# A minibinder on the strand edge of a Yersinia peptidase

The binder covers an exposed strand edge, a largely hydrophobic helix face and nearby loops on a prolyl oligopeptidase family serine peptidase from Yersinia enterocolitica.

Target sequence: ADVKSLEDPALGYPDVSTKVQAVIAWYPPINFLKMDEQWKQIGIDGQKHSTADSFESFLMRKQISQVPPDIMDTTNPEKYITKDVPPFLIQHGYKDSVIPRLQSQEFADKLAQAIGGDNVEYNLLMESDHAEDKYFHTQNNLERNYEFLSRHLNLK

Starting binder, 91 residues: MEEEVEEEVEVEVEDDDDDGFYYLELVFRISVEELLEVLELVMRAPKKSPWLIIFVEKDDPDEPKVRVYIKFYGRDLAKVEEAFVRRFARR

The predicted pose of the binder on its target:
């Protein structure tokens, strides 16, 4: 199989068009190799990502600890940040035990360094675990996501 | 695309038989008014999807239409596909 094409669908970031004007990312994995270390940093006993049966290892068709670093770098959206990337809204649950919240926090910080803080919105849902309907699927959050798009697409 | 229609939906599904994981990409060319409905459908997607990304581009600066790319990564995405196809796709 074409490893490059599989990596592109799995990550979704390397081919961002210059015509794209806004991006919303919910609880995204960003740097696969950092996830299990990040659990130690935030004190959550979370899902392991470096094991052979992890979702990331399935995407890479090899345990990610055994993937060459230069190939792993191609899967990391942080490596593709430029001053020309569009505005981002990133949402993540504080208690997320599937994807460490530091994935989103560190990505948002790097985006803000490149494109300015007014163009990066990071929402940390303090009561939420991964993708919890109670916190993500609310009228308030729907409006928050729409307002972000409206602002950056000049829909008003 | 000279013959684009308001309700154009493209669905791309890749099945990795070895791993059982799925990728789903949905592409819509919709009005601004329909954007809230798309967001609501995204929010109601099954929790088995571990992550999702929405890309939005403005198709025509003079008209209120947008092209929305939604990428889902996870397992058991058939219900997500059905919900979007039922609402937006042509048979």
């Amino acid at each position: 199989a074409d490893v490059k094409s599989l990596e592109d669908p799995a990550l979704g970031y390397p081919d961002v068009s210059t015509k794209v004007q806004a991006v919303i990312a919910w609880y995204p994995p960003i740097n696969f190799l950092k996830m299990d270390e990040q659990w130690k940093q935030i004190g959550i006993d979370g899902q392991k990502h470096s094991t052979a049966d992890s979702f990331e290892s399935f995407l890479m068709r090899k345990q990610i600890s055994q993937v060459p670093p230069d190939i792993m770098d191609t899967t990391n959206p942080e490596k593709y940040i430029t001053k020309d990337v569009p505005p981002f809204l990133i949402q993540h649950g504080y208690k997320d035990s599937v994807i460490p919240r530091l994935q989103s926090q560190e990505f948002a910080d790097k985006l803000a360094q490149a494109i300015g803080g007014d163009n990066v919105e990071y929402n940390l849902l303090m009561e939420s675990d991964h993708a919890e309907d109670k916190y993500f699927h609310t009228q308030n959050n729907l409006e928050r996501n729409y307002e972000f798009l409206s602002r950056h697409l000049n829909l008003k | 695309m000279e013959e684009e229609v308001e309700e154009e939906v493209e669905v791309e599904v890749e099945d990795d038989d070895d791993d059982g994981f799925y990728y789903l990409e949905l592409v819509f060319r919709i009005s601004v008014e329909e954007l809230l409905e798309v967001l609501e459908l995204v929010m109601r997607a099954p929790k088995k999807s571990p992550w999702l990304i929405i890309f939005v581009e403005k198709d025509d600066p003079d008209e209120p239409k947008v092209r929305v790319y939604i990428k889902f990564y996870g397992r058991d995405l058939a219900k997500v596909e059905e919900a979007f196809v039922r609402r937006f796709a042509r048979r």

Binder strand 3 pairs with target Q21 to W26, helix 1 lies against target L142, Y146 and L149, and binder loops approach target F55, F58 and R61. All structures and outcomes here are model predictions, untested by experiment. Each step makes replacements in the binder and is compared with the working design, the best so far.

## The strand edge and flanking loops

Step 1, E57Y, is predicted to be beneficial. In strand 3, the glutamate packs only against target K19, whereas tyrosine also covers V20 and Q21. Its broad ring probably makes better use of this surface. The replacement enters the working design.

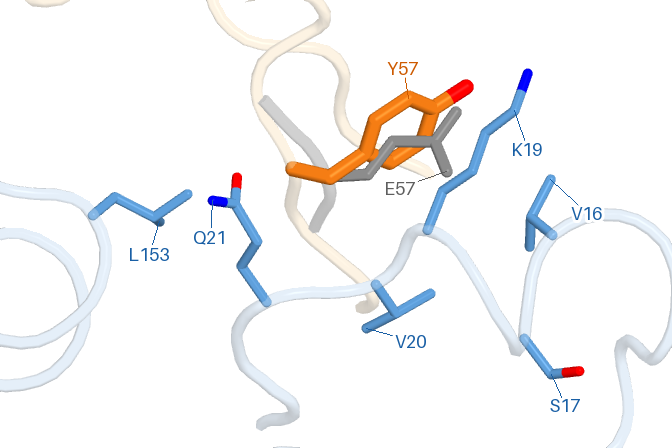
E57Y beside target K19, V20 and Q21, with the old side chain gray, the new one orange and target residues blue. Throughout, dashed lines are the polar contacts of just the one model drawn; the text follows the consensus of the predictions, so the two can differ.

Step 2, R75Q, weakens the modelled interaction and is dropped. The loop arginine lies against target F58, while glutamine finds no lasting contact. Arginine's length and flat, charged tip may suit the aromatic ring.

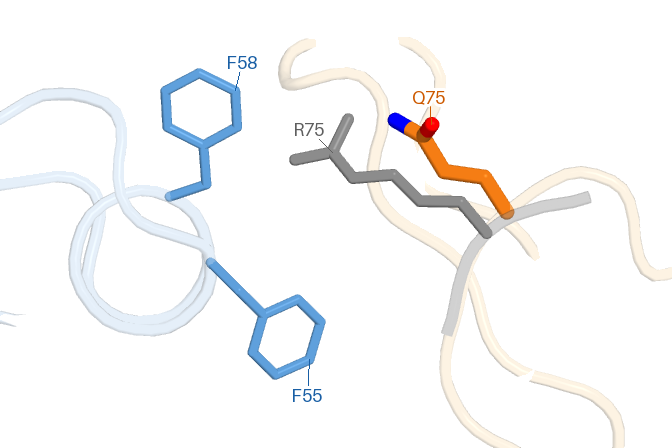
R75Q near target F55 and F58.

## Helix 1 and the start of strand 3

Step 3 combines D19N, V32A and Y69R, and predicted binding is unchanged. Binder position 19 trades a salt bridge with target R61 for packing on F58. In helix 1, alanine only grazes target Y146 and L155, which valine packs against, and position 69 in strand 4 leaves target Y13. These contacts appear dispensable or offsetting. None of the replacements is kept.

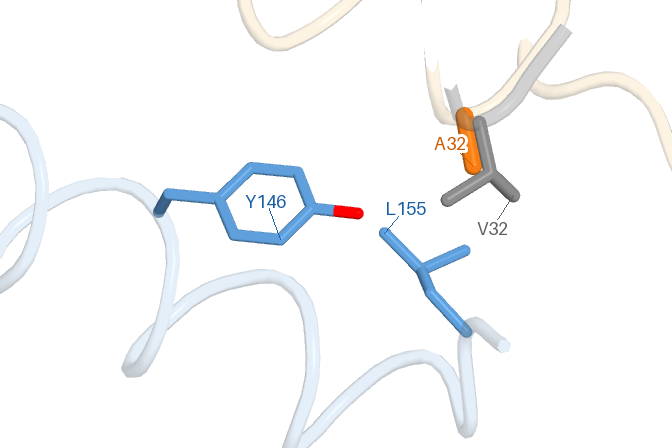
V32A near target Y146 and L155.

Step 4, with E25G, V42I and P50L, is inferior by the score and is discarded. Binder I42 packs more fully on target W26, and L50 adds target F55 while keeping its backbone hydrogen bond to H130. However, binder L39 loses target Y146 and L149. That loss, or a flexible glycine in strand 2 where glutamate brushed target Y13, could outweigh the gains.

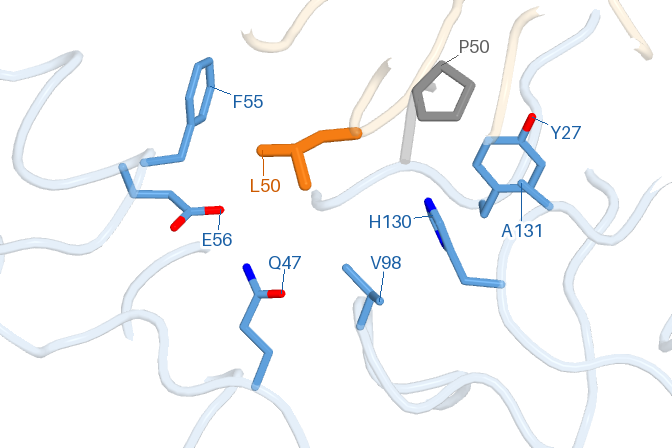
P50L among target Q47, F55, E56 and H130.

In step 5, R44E, P50R and L52I together improve predicted binding. Binder R50 retains proline's backbone bond to target H130 and adds a hydrogen bond to Q47, packing on F55 and a salt bridge with E56. Binder position 52 keeps its contacts with target W26, while position 44 lets go of target H137. Arginine's fit to this mixed polar and aromatic site is a plausible cause, though it is not isolated. All three are carried forward.

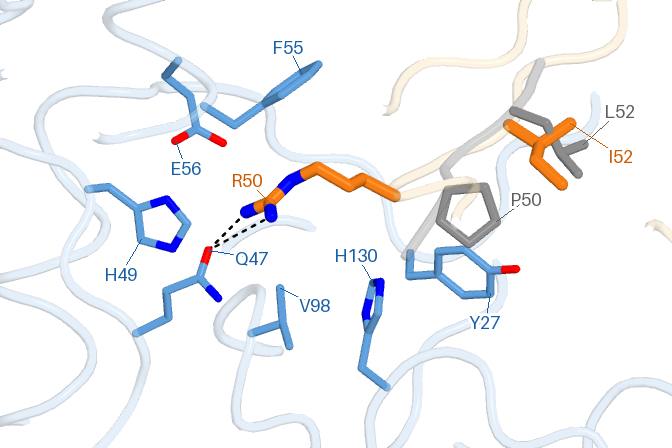
P50R and L52I, with target Q47, F55, E56 and H130.

Step 6, I52V with Y69Q, is predicted to be neutral and is not retained. Valine preserves both backbone pairing and packing with target W26, so a smaller branched side chain seems sufficient. Binder position 69 again gives up target Y13 without evident cost.

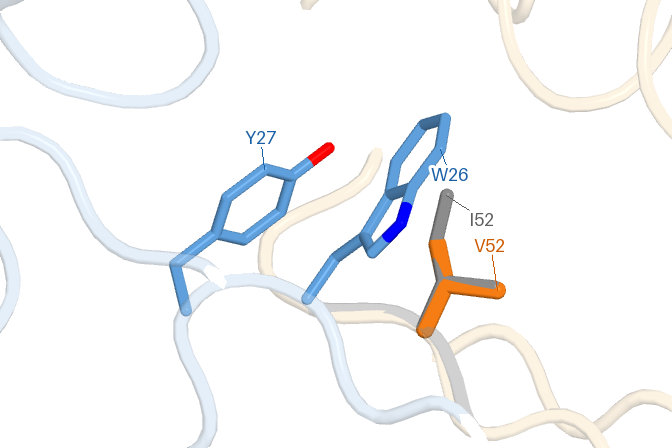
I52V beside target W26 and Y27.

## The helix face

With L35Q and R75K in step 7, the modelled interaction gets much weaker, and both are rejected. Binder L35 packs on target L149, but polar glutamine hardly reaches that greasy patch. Lysine at binder position 75 keeps the charge yet loses arginine's packing on target F55 and F58. Either may contribute, and with step 2 this suggests that arginine's shape matters.

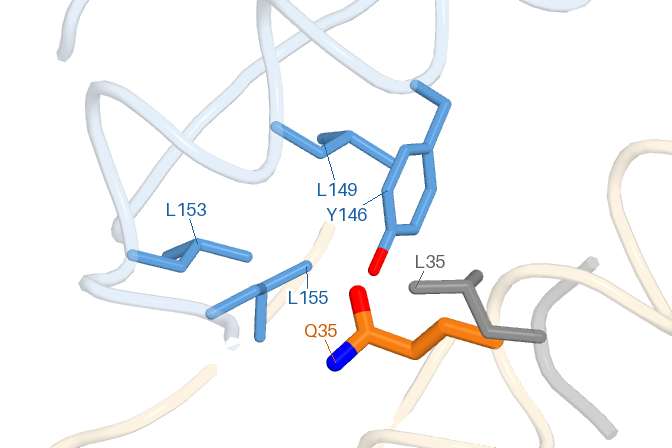
L35Q near target Y146, L149, L153 and L155.

Step 8, D17N and L36I, leaves predicted binding unchanged, and the working design stands. Binder D17 only skims target R61, so asparagine has little to lose. Isoleucine packs on target Y146 just as leucine does.

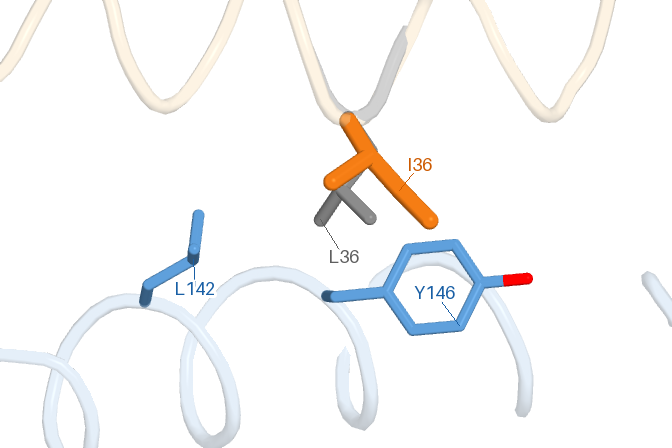
L36I beside target L142 and Y146.

## The end of helix 1 and the paired strand

Step 9, P46Q with V56A, is superior by the score, and both join the working design. Proline at the end of helix 1 has no stable target contact. Glutamine packs on target W26 and A131 and hydrogen bonds to Y27, D133 and the A131 backbone. Alanine keeps the strand pairing with target Q21 and A22 but gives up packing on L149 and L153. The amide's polar network may explain the gain, although neither replacement is tried alone.

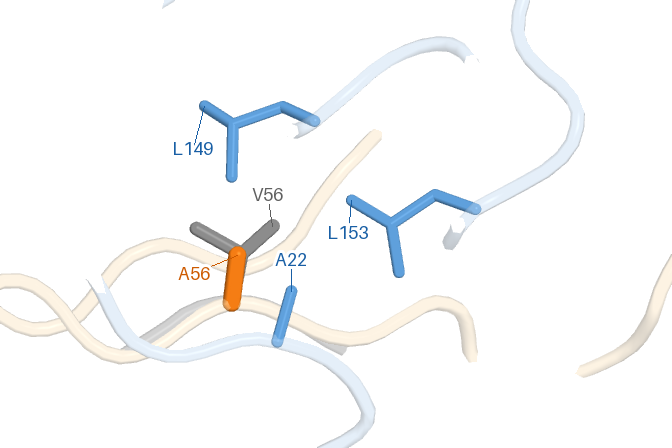
V56A near target A22, L149 and L153.

Step 10, K47S and F55A, makes no clear difference to predicted binding and is set aside. Serine replaces lysine's salt bridge to target D133 with a hydrogen bond. Alanine at binder position 55 still touches target V20 but loses V23, suggesting that the ring is not essential.

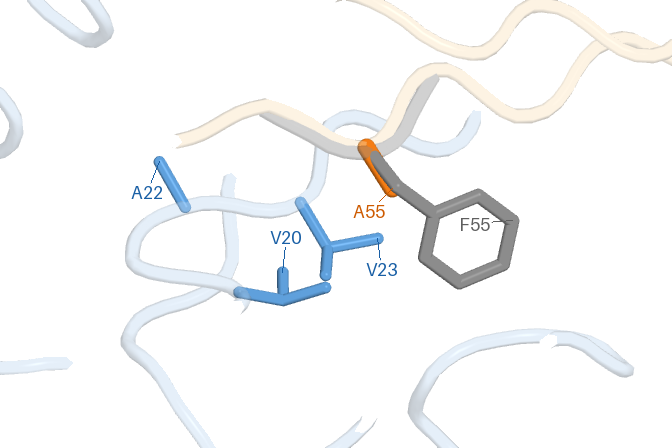
Binder F55A near target V20, A22 and V23.

## Strand 2 and the rim of helix 1

Step 11, Y23I, is predicted to be neutral. The strand 2 tyrosine grazes target Y13, while isoleucine packs on target L59. The new hydrophobic contact brings no evident benefit, and tyrosine stays.

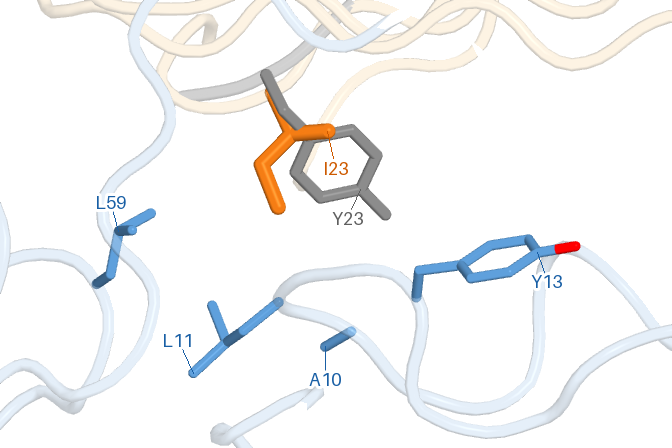
Y23I near target Y13 and L59.

Step 12 brings L36R, M43A and I53Q, which score about level with the working design and are not adopted. Binder R36 loses target L142 but keeps Y146 and forms a salt bridge with E143. Binder A43 still meets target W26, H137 and L142, though not N141, and binder Q53 loosens the contact with target A25. The salt bridge may offset the lost packing.

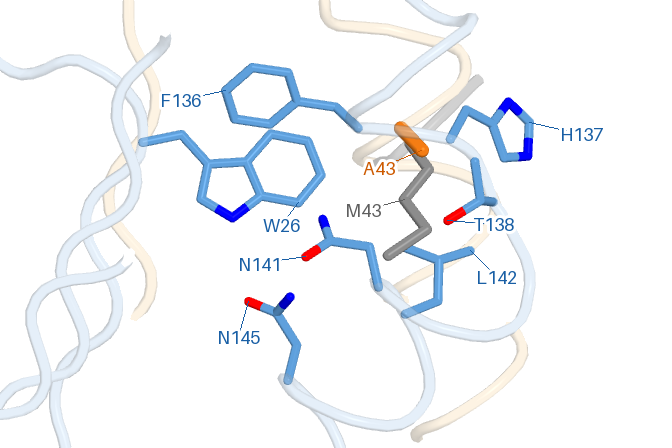
M43A among target W26, H137, N141 and L142.

After K47Y in step 13, the modelled interaction is about as strong as before, and lysine remains. Tyrosine forfeits the salt bridge and sits loosely by target A131 and D133. As in step 10, this charge pair seems to add little.

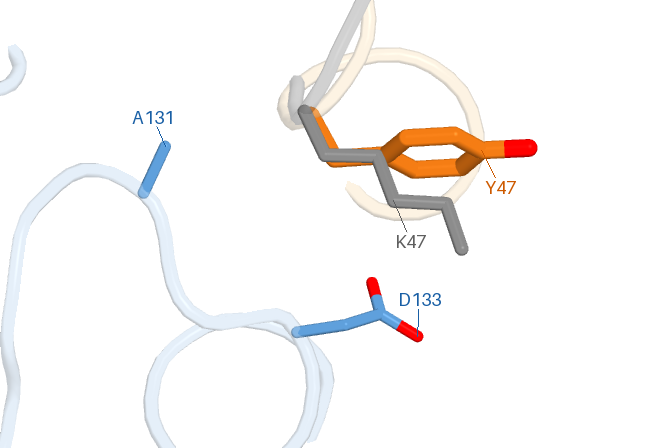
K47Y near target A131 and D133.

## The aromatic patch

Step 14, D15R with Y73L, is predicted to be deleterious and is dropped. Neither residue at binder position 15 holds a target contact. In strand 4, leucine packs on target F55 and L59 as tyrosine does, but binder Y22 and W51 both lose target F55, and W51 also loses target Y27. The tyrosine may organize this aromatic cluster, though the loop's charge reversal could also matter.

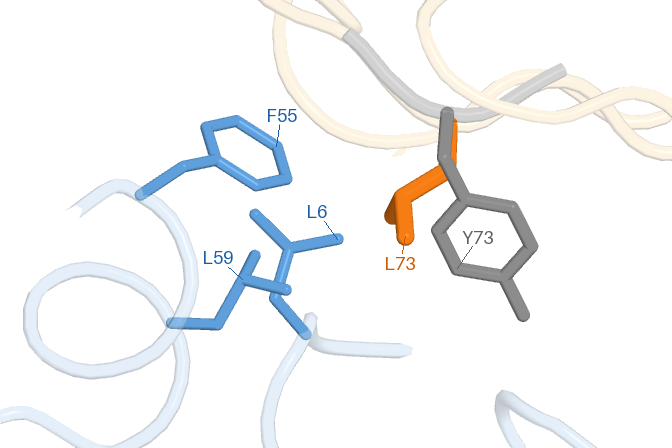
Y73L beside target F55 and L59.

Step 15 combines D19Q, Y23L and G74W, and predicted binding is sharply reduced. Binder Q19 gains target F58, but L23 and W74 lose the faint contacts of their predecessors. Binder Y22 comes off target F55 and F58, and binder W51 off target P28. Tryptophan may distort a loop that needs glycine's flexibility, but the contacts do not single out a cause. None is kept.

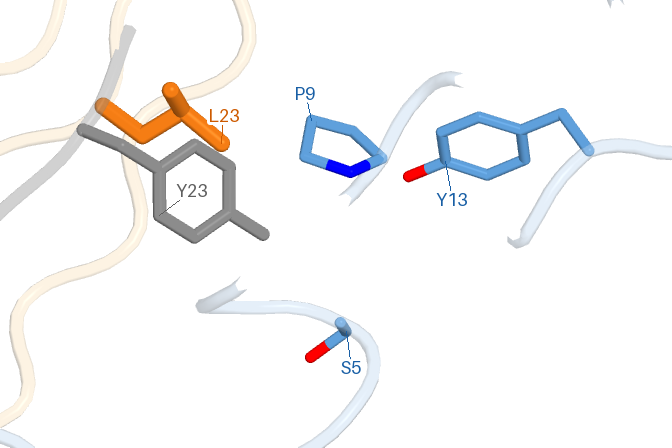
Y23L near target S5, P9 and Y13.

## The whole interface

The best design is the one from step 9, carrying R44E, P46Q, P50R, L52I, V56A and E57Y. It is far superior to the start by the score, and its interface is predicted with confidence.

Final binder: MEEEVEEEVEVEVEDDDDDGFYYLELVFRISVEELLEVLELVMEAQKKSRWIIIFAYKDDPDEPKVRVYIKFYGRDLAKVEEAFVRRFARR

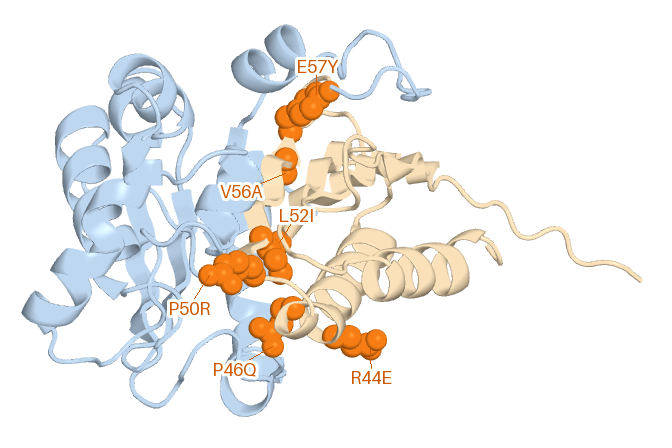
The final complex, with the target pale blue, the binder pale orange and side chains that differ from the start as orange spheres.

The predictions favor a binder that pairs its backbone with target Q21 to W26 through positions 52, 54 and 56. Small or branched side chains serve at binder positions 52 and 56, and tyrosine at 57 covers target K19 to Q21. They also favor leucines at binder positions 35 and 39 against target Y146 and L149, and binder Y22, W51, Y73 and R75 around target F55. Long polar side chains appear useful where they find several partners, as binder Q46 does near target D133 and binder R50 near target E56.

Binder positions 36, 47 and 69 look tolerant. The clearest thing to avoid is replacing binder R75. On the less certain evidence of combined replacements, the predictions also disfavor a polar residue at binder position 35, glycine at 25, loss of the ring at 73 and bulk at 74.